The target is a Holliday junction resolvase: MKPQSAKAKGRSLQKWVCEKIAEVTGLEWGKDKPIESRPSGQSGTDVRLEDQVLKIFPFSVECKFQERWKIPQWIEQAKANKIEGTNWLLICKQSRQPPIVILEAEAFFDILKKAKMGVDG

The starting binder is a nanobody: QVQLVESGGGLVRTGGSLRLSCAASGSTSGIPYMKWYRQAPGLQREWIATIYRDAPTAYASSVEGRFTGSRENEETVYLYLNNLEPEDTAVYYCEVTDLRIKKSYWGQGTQVTVSS

Predicted complex (target, then binder):
Amino acid sequence: MKPQSAKAKGRSLQKWVCEKIAEVTGLEWGKDKPIESRPSGQSGTDVRLEDQVLKIFPFSVECKFQERWKIPQWIEQAKANKIEGTNWLLICKQSRQPPIVILEAEAFFDILKKAKMGVDG
Amino acid sequence: QVQLVESGGGLVRTGGSLRLSCAASGSTSGIPYMKWYRQAPGLQREWIATIYRDAPTAYASSVEGRFTGSRENEETVYLYLNNLEPEDTAVYYCEVTDLRIKKSYWGQGTQVTVSS
Repeated sequence: MKPQSAKAKGRSLQKWVCEKIAEVTGLEWGKDKPIESRPSGQSGTDVRLEDQVLKIFPFSVECKFQERWKIPQWIEQAKANKIEGTNWLLICKQSRQPPIVILEAEAFFDILKKAKMGVDG
Repeated sequence: QVQLVESGGGLVRTGGSLRLSCAASGSTSGIPYMKWYRQAPGLQREWIATIYRDAPTAYASSVEGRFTGSRENEETVYLYLNNLEPEDTAVYYCEVTDLRIKKSYWGQGTQVTVSS
């Protein structure tokens, strides 16, 4: 008997990501909420964000919970599904490992510039 | 250790307006946003708005267009309630979460009663 099906693993990662986005943004996640996990048998973003969420979390998120990783293919998928004006994020997980995030290096440094130069406490 | 105090509630007729305020005190540096909730009798607490430092206020669909959130300063936010209806009758709470320690703080609530 398998520990978890591939679909159950994908759902668990999407839920975790929605929870993290909700925590950071102070907005709600769930069915018909500003942050929503979608059952993904097809294309499109794995996490659906309303425009008001995207104003404070301008990322298009793809989630992959698999033991073998196909990073270049997943990046192409993330770019293809990306909402205009956002940066893509690829959240990857393997069993018994913490989730990691992959993003364009330039986007990462832009985030740091905004955070450090806007907060001069 | 954050303390929150809501004020500005009261009795108002349908179509009326109120301004609620939430003042935070204590160790507030770890708080990225301040949230408004309401709870009508017998119902679950409902999120209605989140007020940020450097972003537009986010609203629940039930109040968008009628309620306006604003920030006076680092510790105080307002919620302007316009075109009030009896369904808006509730205790209104503000809430903050200190994300550094993952702890939530709630105010005592302020009662809003809308009469027909």

Residues are numbered sequentially along each chain, not by an antibody scheme. No experiment stands behind the structures or binding outcomes here; all are predictions.

The site centres on the end of a target helix (Glu23, Val24, Thr25) and the following loop (Gly26, Leu27, Glu28), beside a second helix bearing Gln52 and Ile56. The binder's Tyr33, Tyr52 and Thr50 hydrogen-bond to the backbone of target Glu23, Thr25 and Gly26, respectively. Its framework Trp47 rests on target Leu27 and Glu28, and its Tyr59 backbone hydrogen-bonds to target Gln52.

Each mutant is made from, and compared with, the best design so far, called the reference.

## Y52F

The Y52F mutant, changed in CDR2, has a far looser predicted grip than the starting design. Tyr52 bonds to the backbone of target Thr25 and lies against Thr25 and Ile56. Phenylalanine keeps the ring, yet no reliable pose emerges, suggesting that the hydroxyl matters.

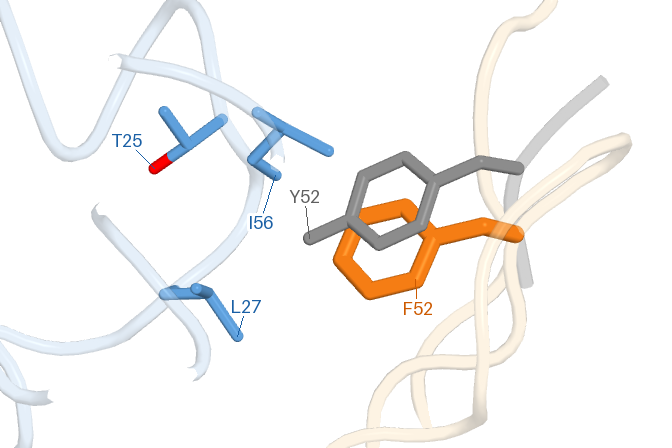
Y52F, with the old side chain in gray, the new in orange, and target Thr25, Leu27 and Ile56 in blue. These views use one predicted model apiece and draw its polar contacts as dashes; the text goes by what most predictions agree on, which may be fewer bonds.

## K35D

K35D, in CDR1, is expected to weaken the complex greatly. Lys35 lies against target Gly26, whereas the mutant cannot be placed confidently. Aspartate is both shorter and oppositely charged, and either could hurt near this acidic stretch of the target.

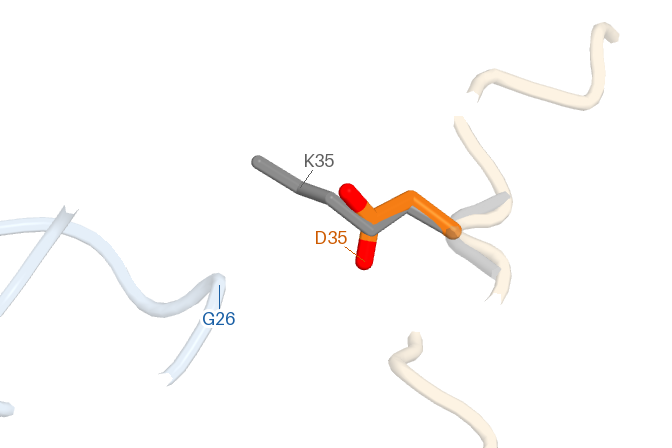
K35D overlaid on the reference pose, beside target Gly26.

## Y52L

With Y52L, the binder is predicted to be far weaker than the reference. Leucine is hydrophobic but can reproduce neither tyrosine's flat ring nor its bond to target Thr25, which may be why no convincing complex forms.

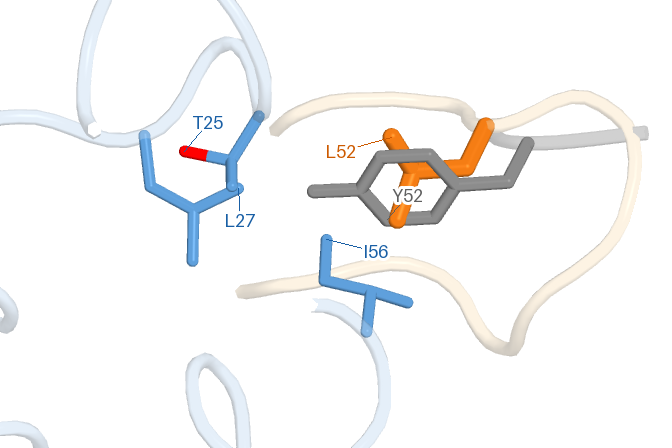
Y52L with target Thr25, Leu27 and Ile56.

## Y33L

Bearing Y33L in CDR1, the binder is modelled to bind much less strongly. Tyr33 covers target Thr25 and Gly26 while bonding to the Glu23 backbone. Leucine leaves the pose uncertain, plausibly because the exposed carbonyls at a helix end favor a hydrogen-bond donor.

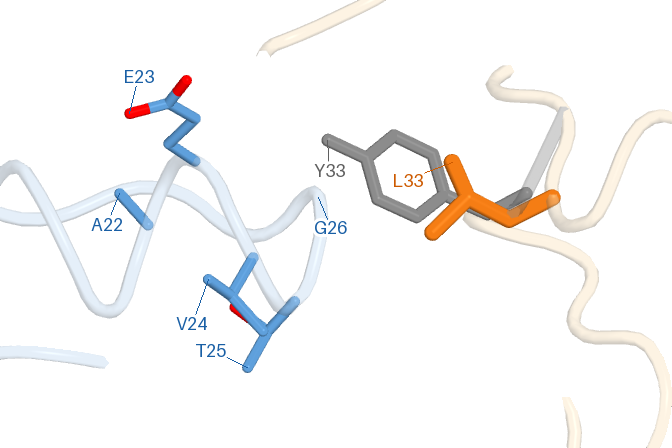
Y33L overlaid on the reference pose, with target Ala22 through Gly26.

## T50F

The T50F mutant, changed in CDR2, is predicted to associate far less readily than the reference. Thr50 sits against target Gly26 and bonds to its backbone. Phenylalanine has no hydroxyl and is probably too bulky for so close an approach; no dependable pose is found.

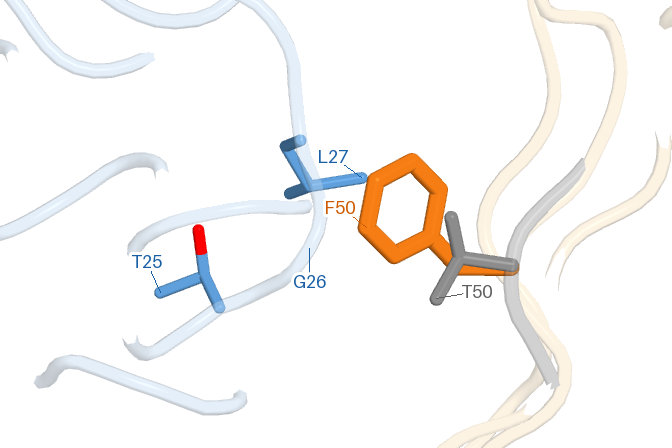
T50F overlaid on the reference pose, with target Thr25, Gly26 and Leu27.

## K35R

The K35R mutant's computed grip is tighter than before, and it becomes the reference. Arginine lies against target Gly26 just as lysine does, so the contacts do not explain the gain. Taken with K35D, the result suggests a preference for a long, positive side chain.

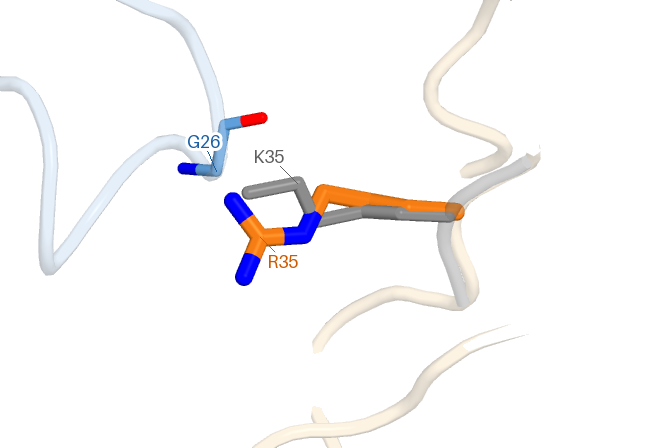
K35R beside target Gly26.

## Y52F with Arg35

Y52F, now made alongside Arg35, is expected to weaken the complex severely. Without the hydroxyl that bonds to target Thr25, the pose is again unresolved. Arg35 apparently cannot compensate.

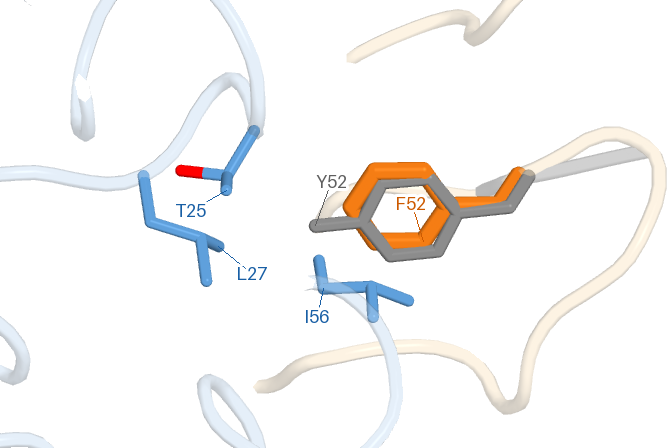
Y52F overlaid on the reference pose, with target Thr25, Leu27 and Ile56.

## A58V

A58V, in CDR2, gives a binder predicted to be tighter than the reference, and is carried forward with K35R. Both alanine and valine touch target Leu27 and Gln52. Valine's extra methyl groups probably fill the space beside the hydrophobic leucine more fully.

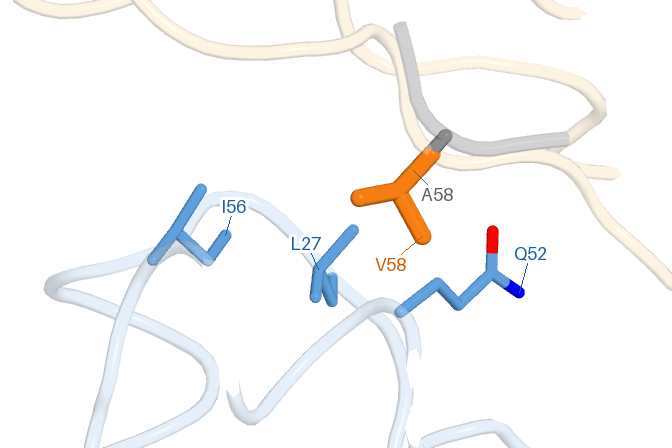
A58V with target Leu27, Gln52 and Ile56.

## K102E

With K102E in CDR3, the binder is computed to bind less strongly. Lys102 sits near target Lys20, a potential repulsion, but Glu102 finds itself near target Glu23, apparently trading one like-charge pair for another. Binder Tyr59 also loses its backbone bond to target Gln52.

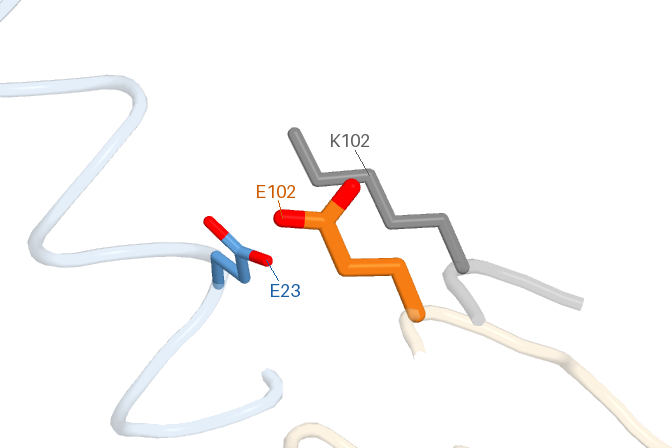
K102E beside target Glu23.

## V58I

The V58I mutant is predicted to associate about as readily as the reference, so Val58 stays. Isoleucine keeps target Leu27 and Gln52 as partners and reaches Ile56, but the bond from binder Tyr59 to target Gln52 disappears. The gain and loss may cancel.

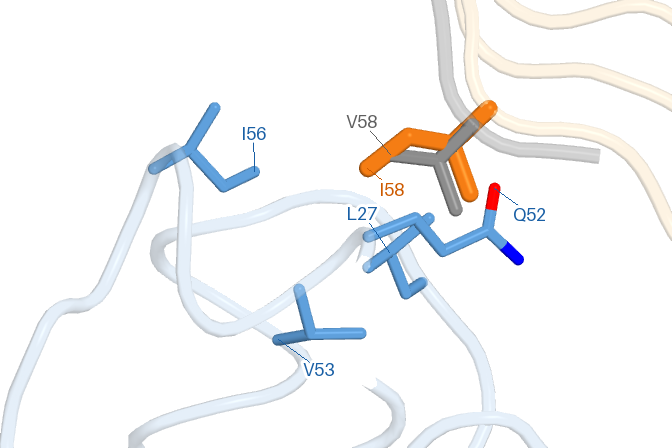
V58I with target Leu27, Gln52, Val53 and Ile56.

## Y52K

The Y52K mutant's modelled grip is far looser than the reference's. Lysine can donate hydrogen bonds, yet yields no trustworthy pose. A flexible, charged chain seems a poor substitute for a ring that covers target Ile56 while holding a hydroxyl at the Thr25 backbone.

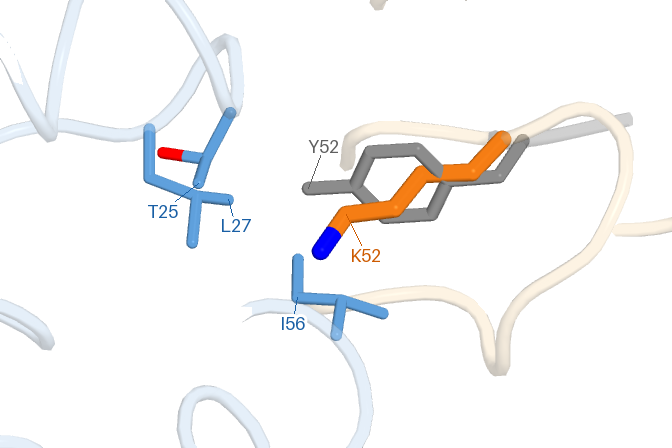
Y52K overlaid on the reference pose, with target Thr25, Leu27 and Ile56.

## L99R

L99R, in CDR3, is expected to weaken the complex. Both side chains rest against target Glu23, and arginine gains no salt bridge despite its opposite charge. Leucine may simply be a better match for the glutamate's hydrocarbon stem.

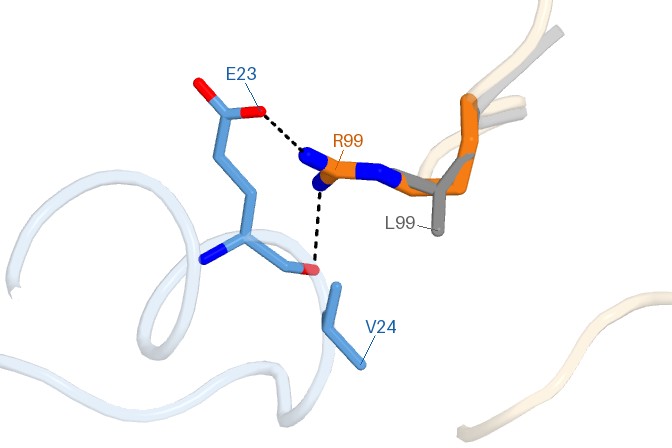
L99R with target Glu23 and Val24.

## T57N

T57N, in CDR2, leaves the binder weaker than the reference in prediction. Threonine and asparagine both only graze target Gln52, so the contacts offer no explanation. Threonine's branched side chain might better support the binder's local strand shape.

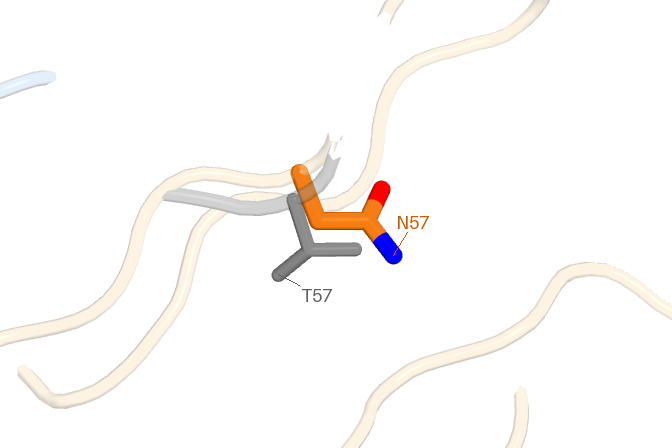
T57N, with no target residue near enough to draw.

## K102G

Bearing K102G, the binder is predicted to bind less strongly. Glycine removes the charge near target Lys20 but makes no lasting contact, and binder Tyr59 again loses its bond to target Gln52. With both replacements faring worse, Lys102 may help indirectly, perhaps by supporting the shape of CDR3.

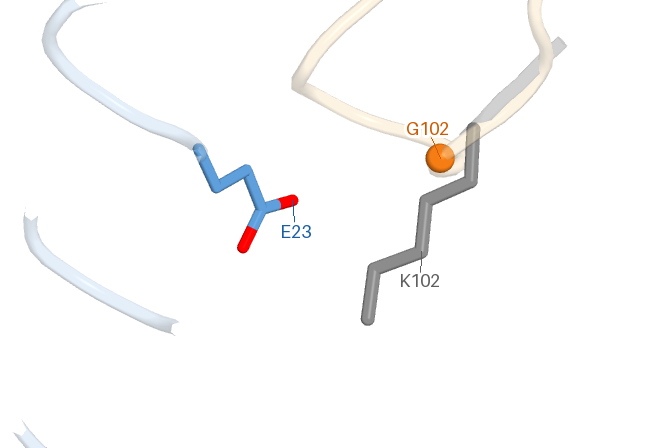
K102G with target Glu23.

## T50S

The T50S mutant is computed to associate far less readily than the reference. Serine keeps the bond to the target Gly26 backbone but loses the close fit that Thr50 has against Gly26 and Leu27. Together with T50F, this suggests a snug space where threonine's methyl group matters and a hydroxyl alone is insufficient.

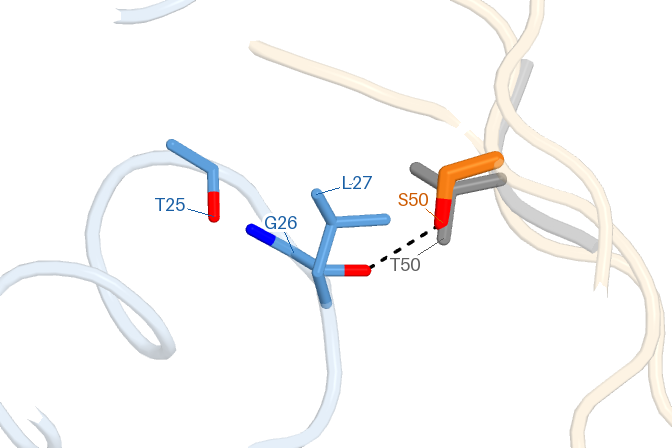
T50S with target Thr25, Gly26 and Leu27.

## A55L

The A55L mutant, changed in CDR2, has a tighter predicted grip and becomes the reference, retaining K35R and A58V. Alanine scarcely reaches target Ile56, whereas leucine settles against it, and binder Val58 now touches it too. Fuller burial of this hydrophobic residue probably explains the gain.

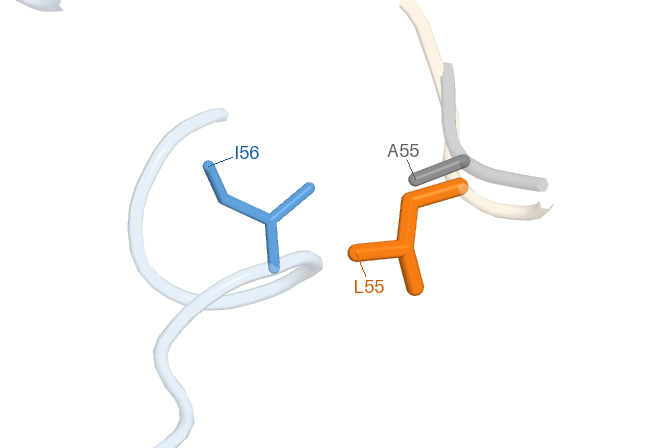
A55L beside target Ile56.

## Y33K

Y33K is expected to weaken the complex sharply. It removes the ring over target Thr25 and Gly26 and the hydroxyl that bonds to Glu23, and the binder's placement becomes uncertain. A flexible donor seems no more adequate here than at binder position 52.

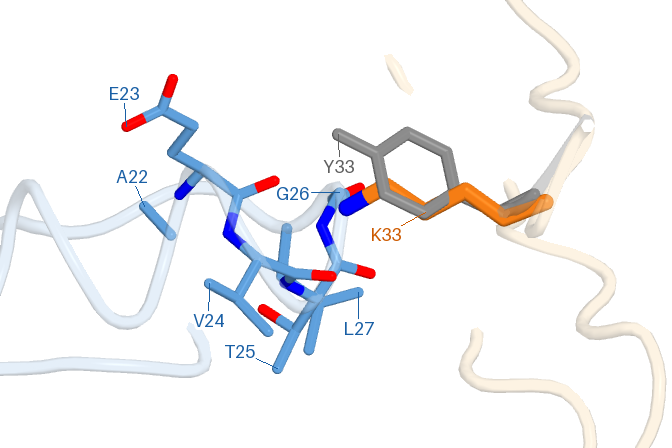
Y33K overlaid on the reference pose, with target Ala22 through Leu27.

## Y33R

With Y33R, the binder is predicted to be far weaker than the reference. Arginine keeps the backbone bond to target Glu23, adds one to Val24, and still covers Thr25 and Gly26. However, binder Thr50 loses its packing against target Gly26, as does binder Leu99 against Glu23. The added bond appears to come at the cost of the surrounding fit.

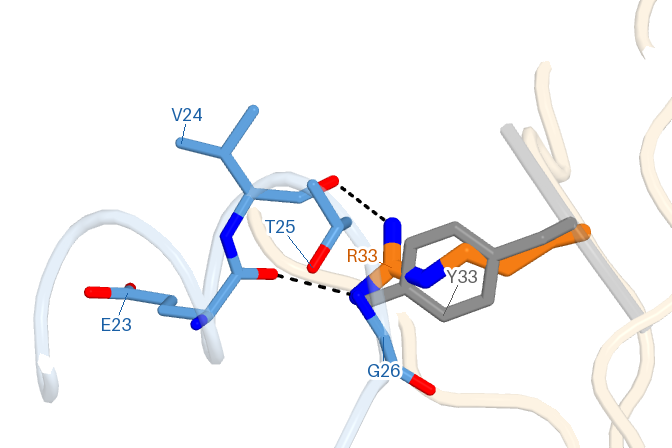
Y33R with target Glu23, Val24, Thr25 and Gly26.

## What this target wants

The best design is K35R/A58V/A55L, predicted to bind far better than the start and modelled with a confident interface.

Its sequence is: QVQLVESGGGLVRTGGSLRLSCAASGSTSGIPYMRWYRQAPGLQREWIATIYRDLPTVYASSVEGRFTGSRENEETVYLYLNNLEPEDTAVYYCEVTDLRIKKSYWGQGTQVTVSS

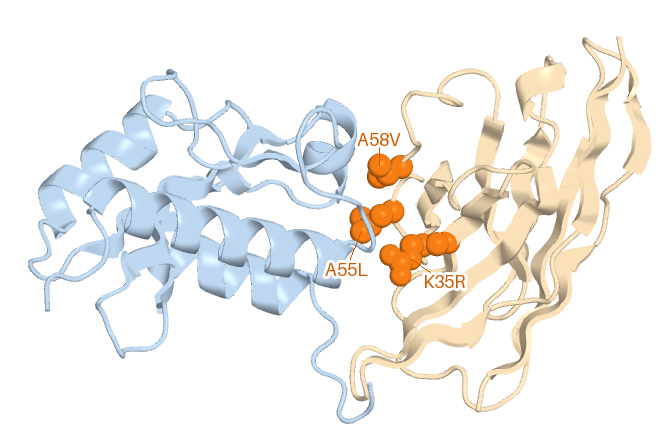
The final complex, with the target in pale blue, the binder in pale orange, and the changed side chains as orange spheres.

The predictions favor a binder that meets the target's backbone from Glu23 to Gly26 with side chains that both hydrogen-bond and fit closely: Tyr33, Thr50 and Tyr52. Every replacement tried at these positions carries a large predicted cost, even the loss of a single hydroxyl or methyl group.

Around that core, they favor binder Arg35 against target Gly26, and hydrophobic side chains larger than alanine at binder positions 55 and 58, covering target Ile56 and Leu27. Leucine suits 55, while valine and isoleucine do about equally well at 58. Binder Trp47, against target Leu27, Glu28 and Pro34, and the Tyr59 backbone, bonded to target Gln52, also belong to the interface, though no mutant tests them directly.

At the binder's edges, the predictions favor keeping Thr57, Leu99 and Lys102. They argue against choosing a charge from one neighbouring residue alone, and against gaining a hydrogen bond at the expense of packing.